# Side-chain swaps in a minibinder against a *Ficus carica* protein

The target was a retrotransposon gag domain-containing protein from *Ficus carica*, or possibly one domain of it.

Target sequence: MDEDRDAAMAFFELRPLLFDGTQRTISLAGWLFDMETIFRICHIEAHLQVLLASRCLAGDAKLWWIAQGDQAIHGGSWADFRARIIARYGPPPDEGANAPYRDPNIYGDMHRR

Starting minibinder: SEEEIEERIRRLRRRYRRVKERLPELVKLYIERIIKLASDPDAEAEVRYLIRRLRQMMRRFVIIFRRILRELEEALEELEEAQ

Computed backbone of the complex, before any changes:
């Protein structure tokens, strides 16, 4: 639809950075905040969010995302994408069995809680 | 045609309004996040990233406004020639 095209143009005009999985210059937590904030400011509808964020993956992260399978790539929610990328590239889930449970949204926009 | 030029100007006005509304909210959200994280030593990489991104996006908004102005000037010149 023309509305989807306009949304994508607004998103890319802000020149989102490419997350490549290395985190030398791109913090995953920062990149997720960047994505979620742009989605909110530009009013990006849910059905476009994973598609647009996936266009901002490069290198190892892009190959990793392609390997997740067609249902994740084409039918997944933002919550599912966010959980998967945090599991793959986020900090280890524990430094022992006593680590507190982490909400998948804790690394992103706090307003979504 | 004059109709085509006027439609171009209407599209530029809509784009300007959209960008004008977005910039203050974006600056607010990024600065508030940066300030919240500033005292957290574990968030240093995130803070550096957010500062870099905010600076980059502010430069991007300048480019967008300059493009809108240039396109508006071109449309006005074409409209004057059509009259």
């Amino acid at each position: 639809m023309d509305e989807d095209r306009d949304a994508a143009m607004a998103f890319f005009e802000l020149r989102p950075l490419l997350f490549d999985g290395t985190q030398r210059t791109i913090s995953l937590a920062g990149w997720l905040f960047d994505m979620e904030t742009i989605f909110r400011i530009c009013h990006i509808e849910a059905h476009l969010q994973v598609l647009l964020a996936s266009r901002c993956l490069a290198g190892d992260a892009k190959l990793w995302w392609i390997a997740q399978g067609d249902q994740a790539i084409h039918g997944g929610s933002w919550a599912d994408f966010r959980a998967r990328i945090i599991a793959r590239y986020g900090p280890p889930p524990d430094e022992g069995a006593n680590a507190p449970y982490r909400d998948p949204n804790i690394y992103g926009d706090m307003h979504r809680r | 045609s004059e109709e085509e030029i006027e439609e171009r100007i209407r599209r530029l006005r809509r784009r300007y309004r959209r960008v004008k509304e977005r910039l203050p909210e974006l600056v607010k959200l990024y600065i508030e996040r940066i300030i919240k994280l500033a005292s957290d030593p574990d968030a240093e990489a995130e803070v550096r990233y957010l500062i870099r991104r905010l600076r980059q996006m502010m430069r991007r908004f300048v480019i967008i406004f300059r493009r809108i102005l240039r396109e508006l000037e071109e449309a006005l010149e074409e409209l004057e020639e059509a009259q």

All structures and outcomes here were computationally predicted, and none was tested experimentally.

## Trial 1: Ile64Val

Ile64, on the binder's second helix, only grazed target Glu13. With valine there, the design ranked lower. The smaller side chain nevertheless rested against Glu13, so the contacts did not explain the decline.

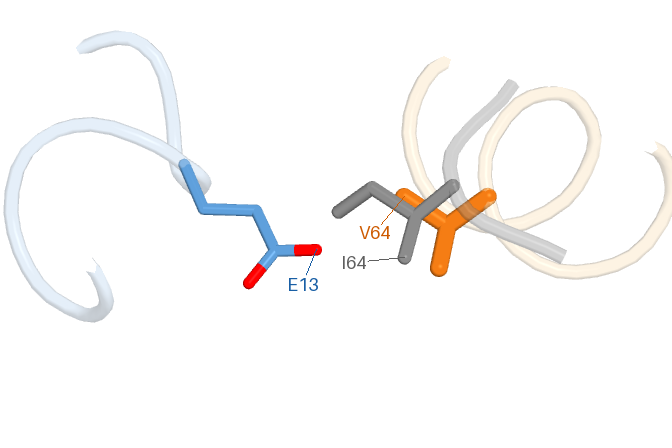
Ile64Val beside target Glu13, with the old side chain gray, the new one orange and target residues blue. Dashes in these pictures mark polar contacts in a single prediction; the discussion ignores those that don't recur across predictions.

## Trial 2: Arg60Leu

On the same helix, Arg60 hydrogen-bonded to the backbone of target Glu13 and lay against the similarly charged target Arg15. Swapping in leucine left the ranking essentially unchanged. Leucine contacted target Leu14 and Arg15, and relief from repulsion may have offset the lost bond.

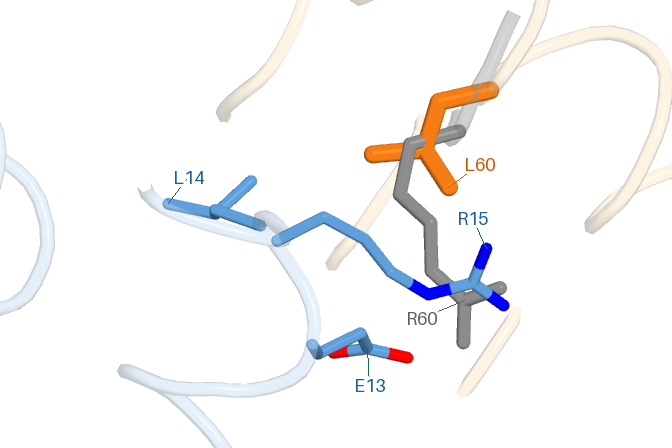
Arg60Leu with target Glu13, Leu14 and Arg15.

## Trial 3: Arg53Tyr

Arg53, midway along the second helix, formed a salt bridge with target Asp34, touched Leu17 and hydrogen-bonded to the backbone of Leu14 and Arg15. The tyrosine variant was a far poorer predicted binder. It could not be placed reliably on the target, suggesting that this design depended on arginine's polar network.

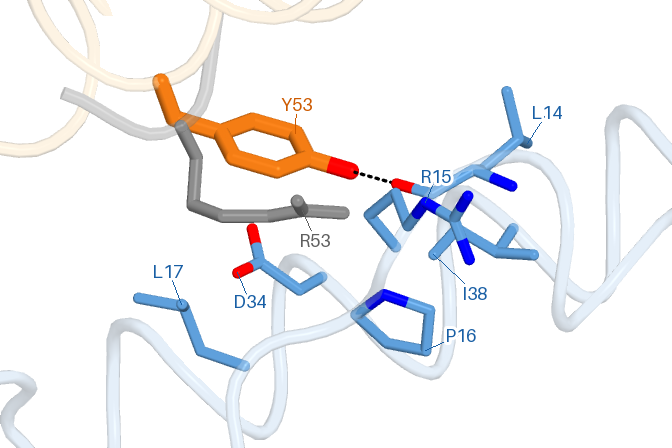
Arg53Tyr with target Leu14, Arg15, Leu17 and Asp34.

## Trial 4: Ile64His

Histidine replaced the isoleucine that brushed target Glu13, and the design ranked lower. His64 was equally peripheral, while binder Arg22 lost contact with target Cys42. Why isoleucine outperformed both replacements remained unclear.

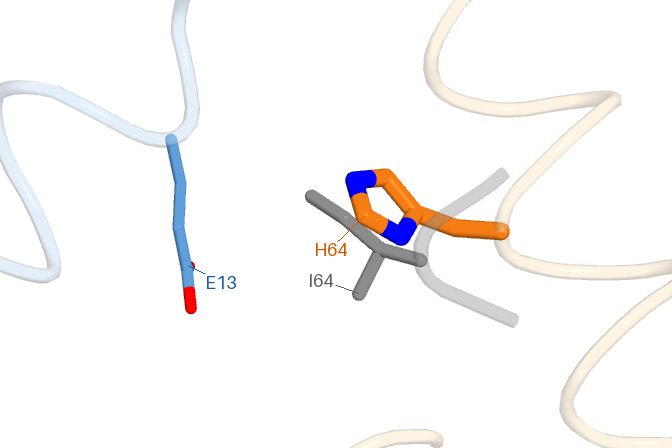
Ile64His beside target Glu13.

## Trial 5: Met57Tyr

Met57, in the second helix, lay against target Leu14. Tyrosine made a better predicted binder, which became the best design so far. Its ring met target Asp34 and Ile38, and it hydrogen-bonded to Asp34, while binder Glu25 gained a salt bridge to target Arg40. A ring tipped with a hydroxyl probably suited this partly greasy, partly acidic patch.

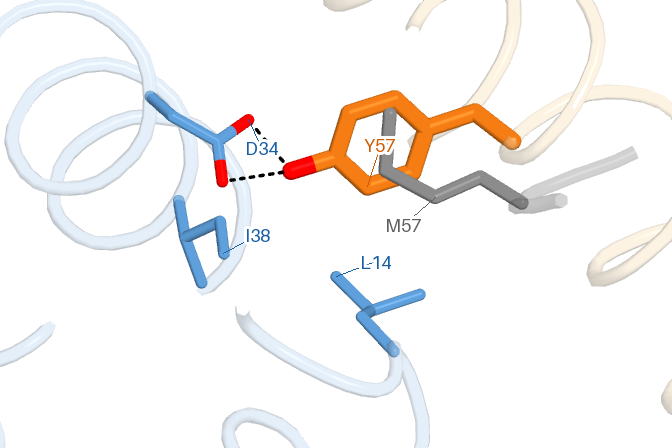
Met57Tyr with target Leu14, Asp34 and Ile38.

## Trial 6: Leu37Ile/Phe61Trp

Leu37, on the first helix, skimmed target Asp103, and Phe61, on the second, rested on target Leu14. The pair of swaps ranked far lower. Neither new residue held a stable contact, the binder shifted, and the bridge to target Arg40 disappeared. Tryptophan may have been too bulky, although its effect could not be separated from isoleucine's.

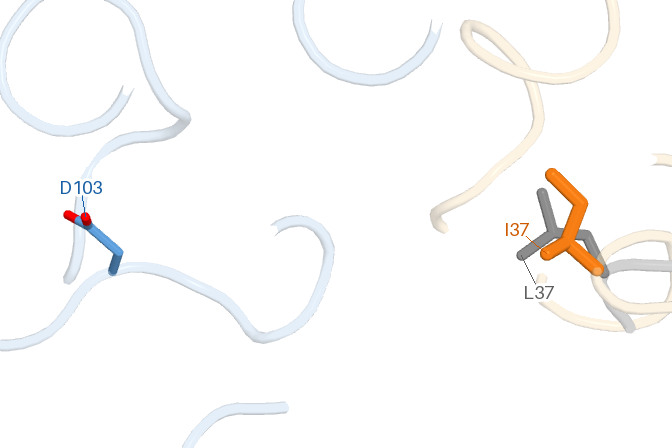
Leu37Ile near target Asp103.

## Trial 7: Leu29Lys/Arg33Gly

Along the first helix, Leu29 covered target Thr37 and Arg40, while Arg33 touched target Phe33 and Ile106. Replacing both gave a far poorer predicted binder, with no dependable placement on the target. Lysine could have been repelled by Arg40, and glycine could have weakened the helix.

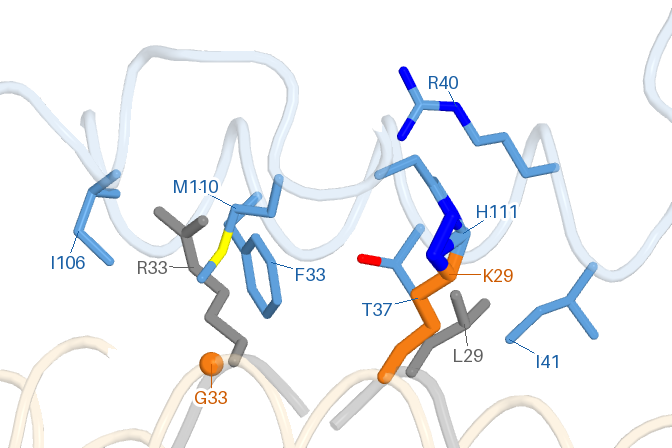
Leu29Lys/Arg33Gly with target Phe33, Thr37, Arg40 and Ile106.

## Trial 8: Arg33Ile/Tyr49Leu

Binder Arg33 lay against target Phe33 and Ile106, and the second helix's Tyr49 against target Ile26 and Gly30. This variant ranked far below the best design so far. Isoleucine kept only Phe33, and leucine scarcely reached target Thr25 and Ile26. The binder moved and Arg60 lost its bond to the target backbone, a rearrangement that may have mattered more than either local loss.

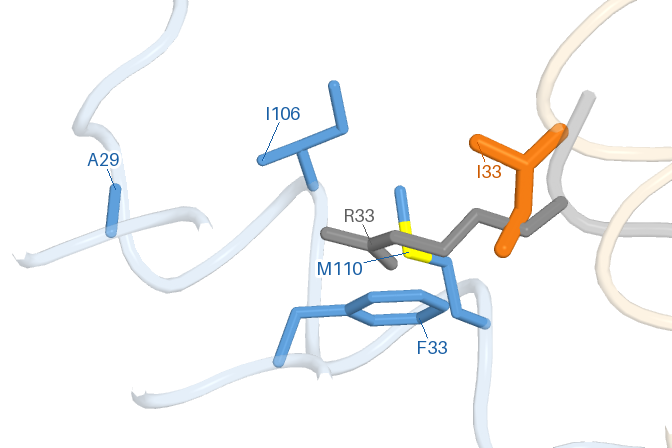
Arg33Ile with target Phe33 and Ile106.

## Trial 9: Asp40Gly/Arg53Tyr

Asp40, in the binder's connecting loop, grazed target Pro104, while Arg53 engaged target Asp34, Leu17 and the Arg15 backbone. The double swap ranked about level and was not kept. Glycine made no lasting contact, but Tyr53 touched target Leu17 and Ile26 and hydrogen-bonded to the backbone of Thr25 and Ile26. Unlike in trial 3, Gly40 and Tyr57 were present, and either might have made this alternative arrangement possible.

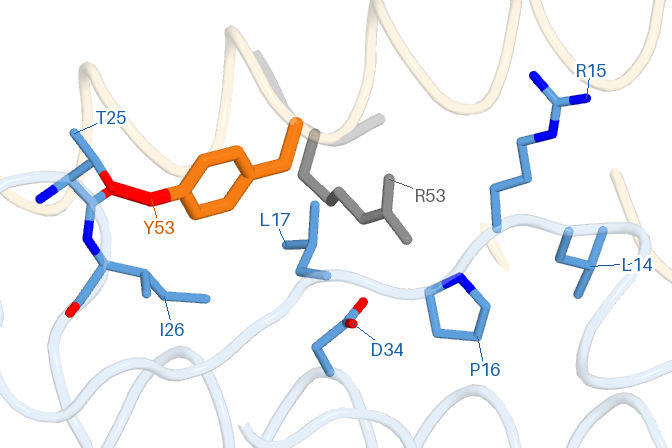
Arg53Tyr with target Leu17, Thr25, Ile26 and Asp34.

## Trial 10: Arg13Lys/Tyr49Asn

Arg13, on the first helix, had no consistent target partner, whereas Tyr49 sat against target Ile26 and Gly30. The design with both swaps ranked higher and was carried forward. Neither new residue steadily touched the target, but binder Arg53 took over Ile26 and Gly30, and Tyr57 gained target Leu14. Removing the ring may have made room for Arg53, though neither swap was tested alone.

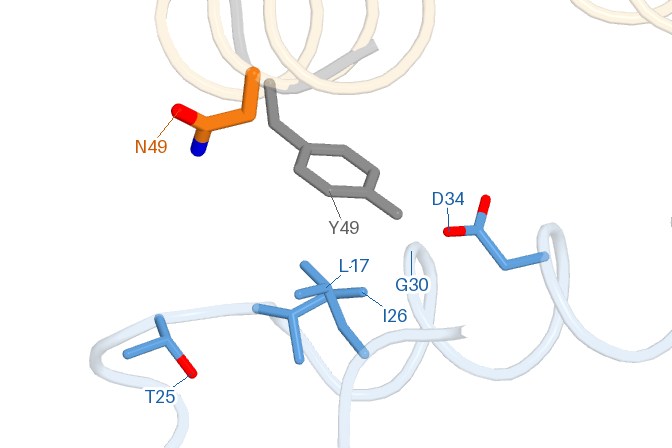
Tyr49Asn with target Ile26 and Gly30.

## Trial 11: Glu46Tyr

Glu46, early in the second helix, hydrogen-bonded to target Ser27. Tyrosine was neither a better nor a poorer predicted binder, so glutamate stayed. The ring reached target Ala29, Gly30, Tyr101 and Asp103, with a hydrogen bond to Asp103. Losing the Ser27 bond, and binder Leu26's contact with target Thr37, perhaps cancelled these gains.

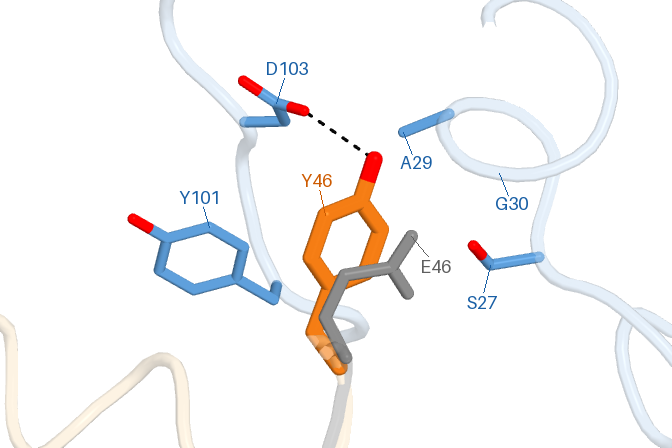
Glu46Tyr with target Ser27, Ala29, Gly30, Tyr101 and Asp103, with the old binder overlaid on the new pose.

## Trial 12: Leu26Ile/Arg33Asn

In the first helix, Leu26 touched target Thr37 and Ile41, and Arg33 touched target Phe33. The ranking barely moved, and both swaps were dropped. Isoleucine retained only Ile41, while asparagine met Phe33 and target Tyr107. The binder shifted and Arg53 traded its packing on target Ile26 and Gly30 for backbone hydrogen bonds, apparently an even exchange.

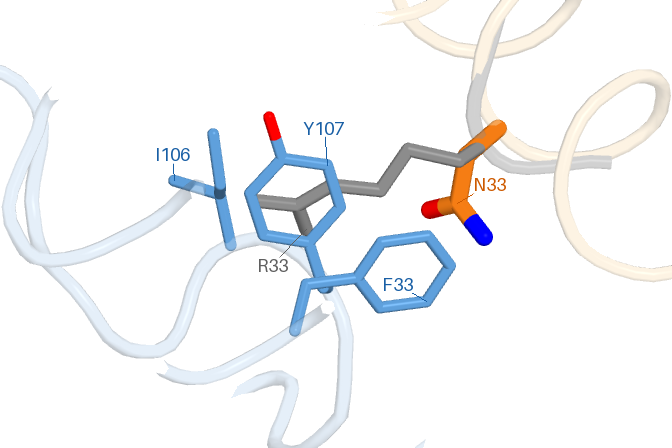
Arg33Asn with target Phe33 and Tyr107, with the old binder overlaid on the new pose.

## Trial 13: Arg22Lys

Arg22, on the first helix, formed a salt bridge with target Glu13 and leaned on Ile41 and Cys42. Lysine ranked much the same and was not adopted. It preserved the packing without the bridge, which therefore seemed dispensable.

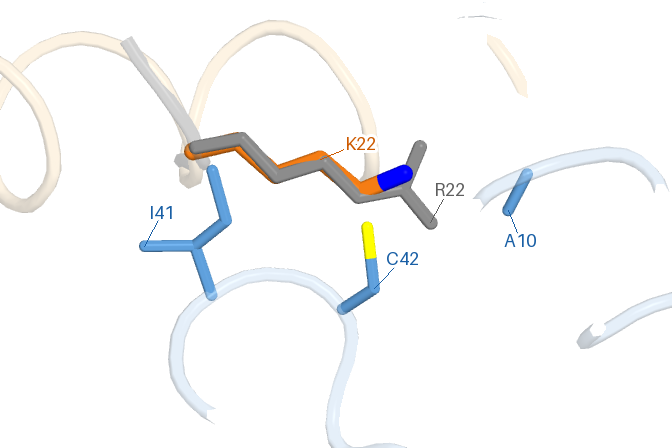
Arg22Lys with target Ile41 and Cys42, with the old binder overlaid on the new pose.

## Trial 14: Arg53Glu

Binder Arg53 now spanned target Leu17, Ile26 and Gly30 while pairing with Asp34. Reversing its charge produced a far poorer predicted binder. Glutamate touched only Ile26, and binder Arg60 lost its backbone bond. Repulsion from Asp34 was a likely cause.

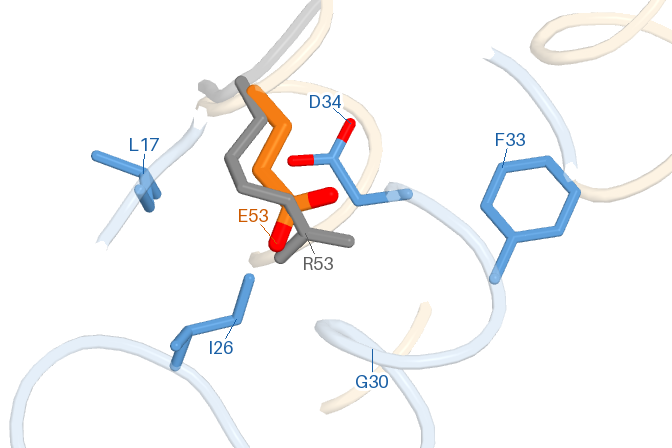
Arg53Glu with target Leu17, Ile26, Gly30 and Asp34.

## Trial 15: Tyr30Phe

The first helix's Tyr30 rested on target Phe33 and hydrogen-bonded to Asp34. With phenylalanine the design ranked higher, becoming the best design so far. The ring kept Phe33 and added target Thr37. Because binder Arg53 and Tyr57 already engaged Asp34, the hydroxyl may have been redundant and costly to bury.

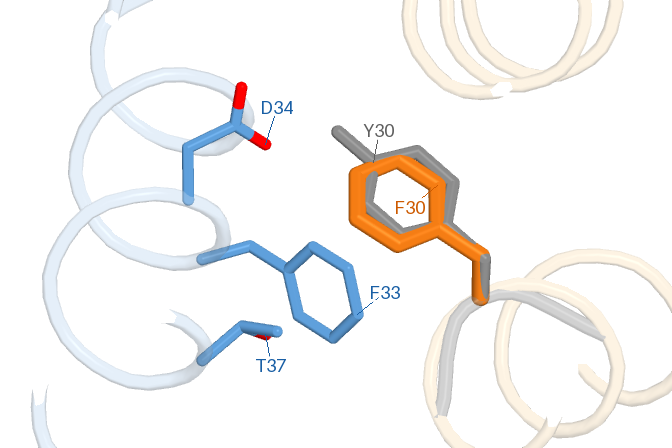
Tyr30Phe with target Phe33, Asp34 and Thr37, with the old binder overlaid on the new pose.

## Trial 16: Arg33Glu

In this design, binder Arg33 touched target Phe33 and Asn105 and formed a salt bridge with Asp103. Glutamate made no real difference to the ranking, and arginine was retained. Only the Phe33 contact survived, implying that the bridge contributed little.

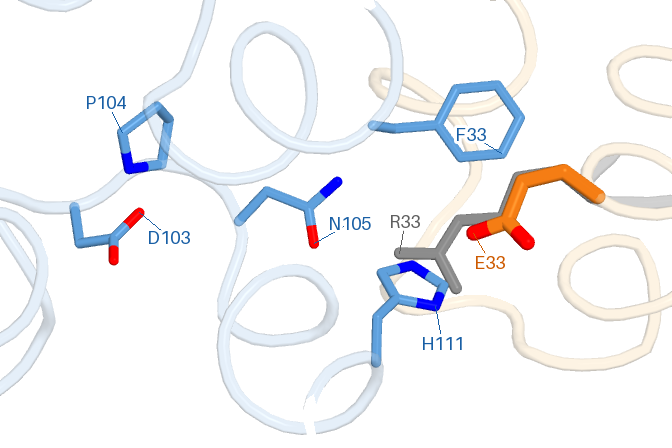
Arg33Glu with target Phe33, Asp103 and Asn105.

## Trial 17: Arg53His/Arg60Asp

Binder Arg53 bridged to target Asp34 beside Leu17, Ile26 and Gly30, while Arg60 bonded to the target's Glu13 backbone and touched Leu14 and Arg15. Together the swaps ranked far lower. Histidine kept Leu17 and Ile26 but only hydrogen-bonded to Asp34, aspartate touched just Arg15, and the binder shifted. Shortening both side chains plausibly loosened the second helix's hold, though their separate effects were unresolved.

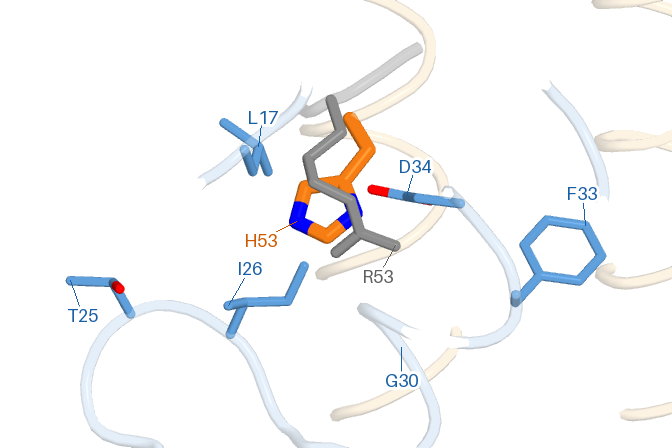
Arg53His with target Leu17, Ile26, Gly30 and Asp34.

## What the target wants from a binder

The best design overall, from trial 15, carried Arg13Lys/Tyr30Phe/Tyr49Asn/Met57Tyr. It was a far better predicted binder than the starting design, with a confidently modelled interface.

Final minibinder: SEEEIEERIRRLKRRYRRVKERLPELVKLFIERIIKLASDPDAEAEVRNLIRRLRQYMRRFVIIFRRILRELEEALEELEEAQ

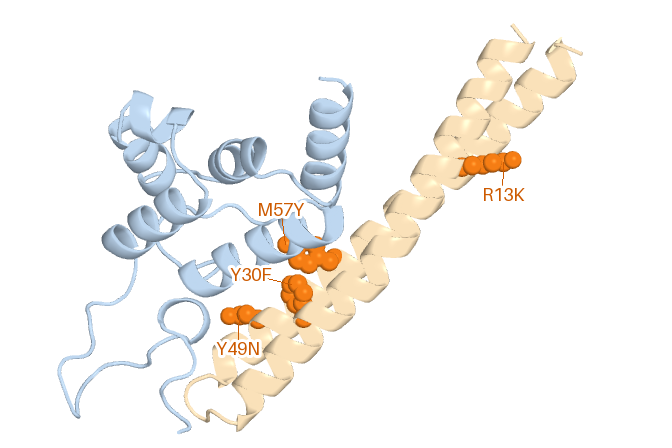
The final complex, with the target pale blue, the binder pale orange and side chains differing from the start as orange spheres.

The predictions favored a long, positive side chain at binder position 53 and a hydrogen-bonding aromatic at 57, both engaging target Asp34. Around them, they favored nonpolar packing: binder Phe30 and Leu50 on target Phe33, Leu26 and Leu29 along target Thr37, and Phe61 on target Leu14. Of these, only position 30 was varied alone, and it preferred a ring without a hydroxyl. Isoleucine was preferred at 64, and asparagine at 49 did well alongside Lys13.

Binder positions 22, 33, 46 and 60 each tolerated a single swap, and extra contacts did not guarantee a higher rank. The predictions argued against negative charge at 53, valine or histidine at 64, and the pairs Leu37Ile/Phe61Trp, Leu29Lys/Arg33Gly, Arg33Ile/Tyr49Leu and Arg53His/Arg60Asp. Tyrosine at 53 was tolerated only in an altered background, leaving arginine the safer choice.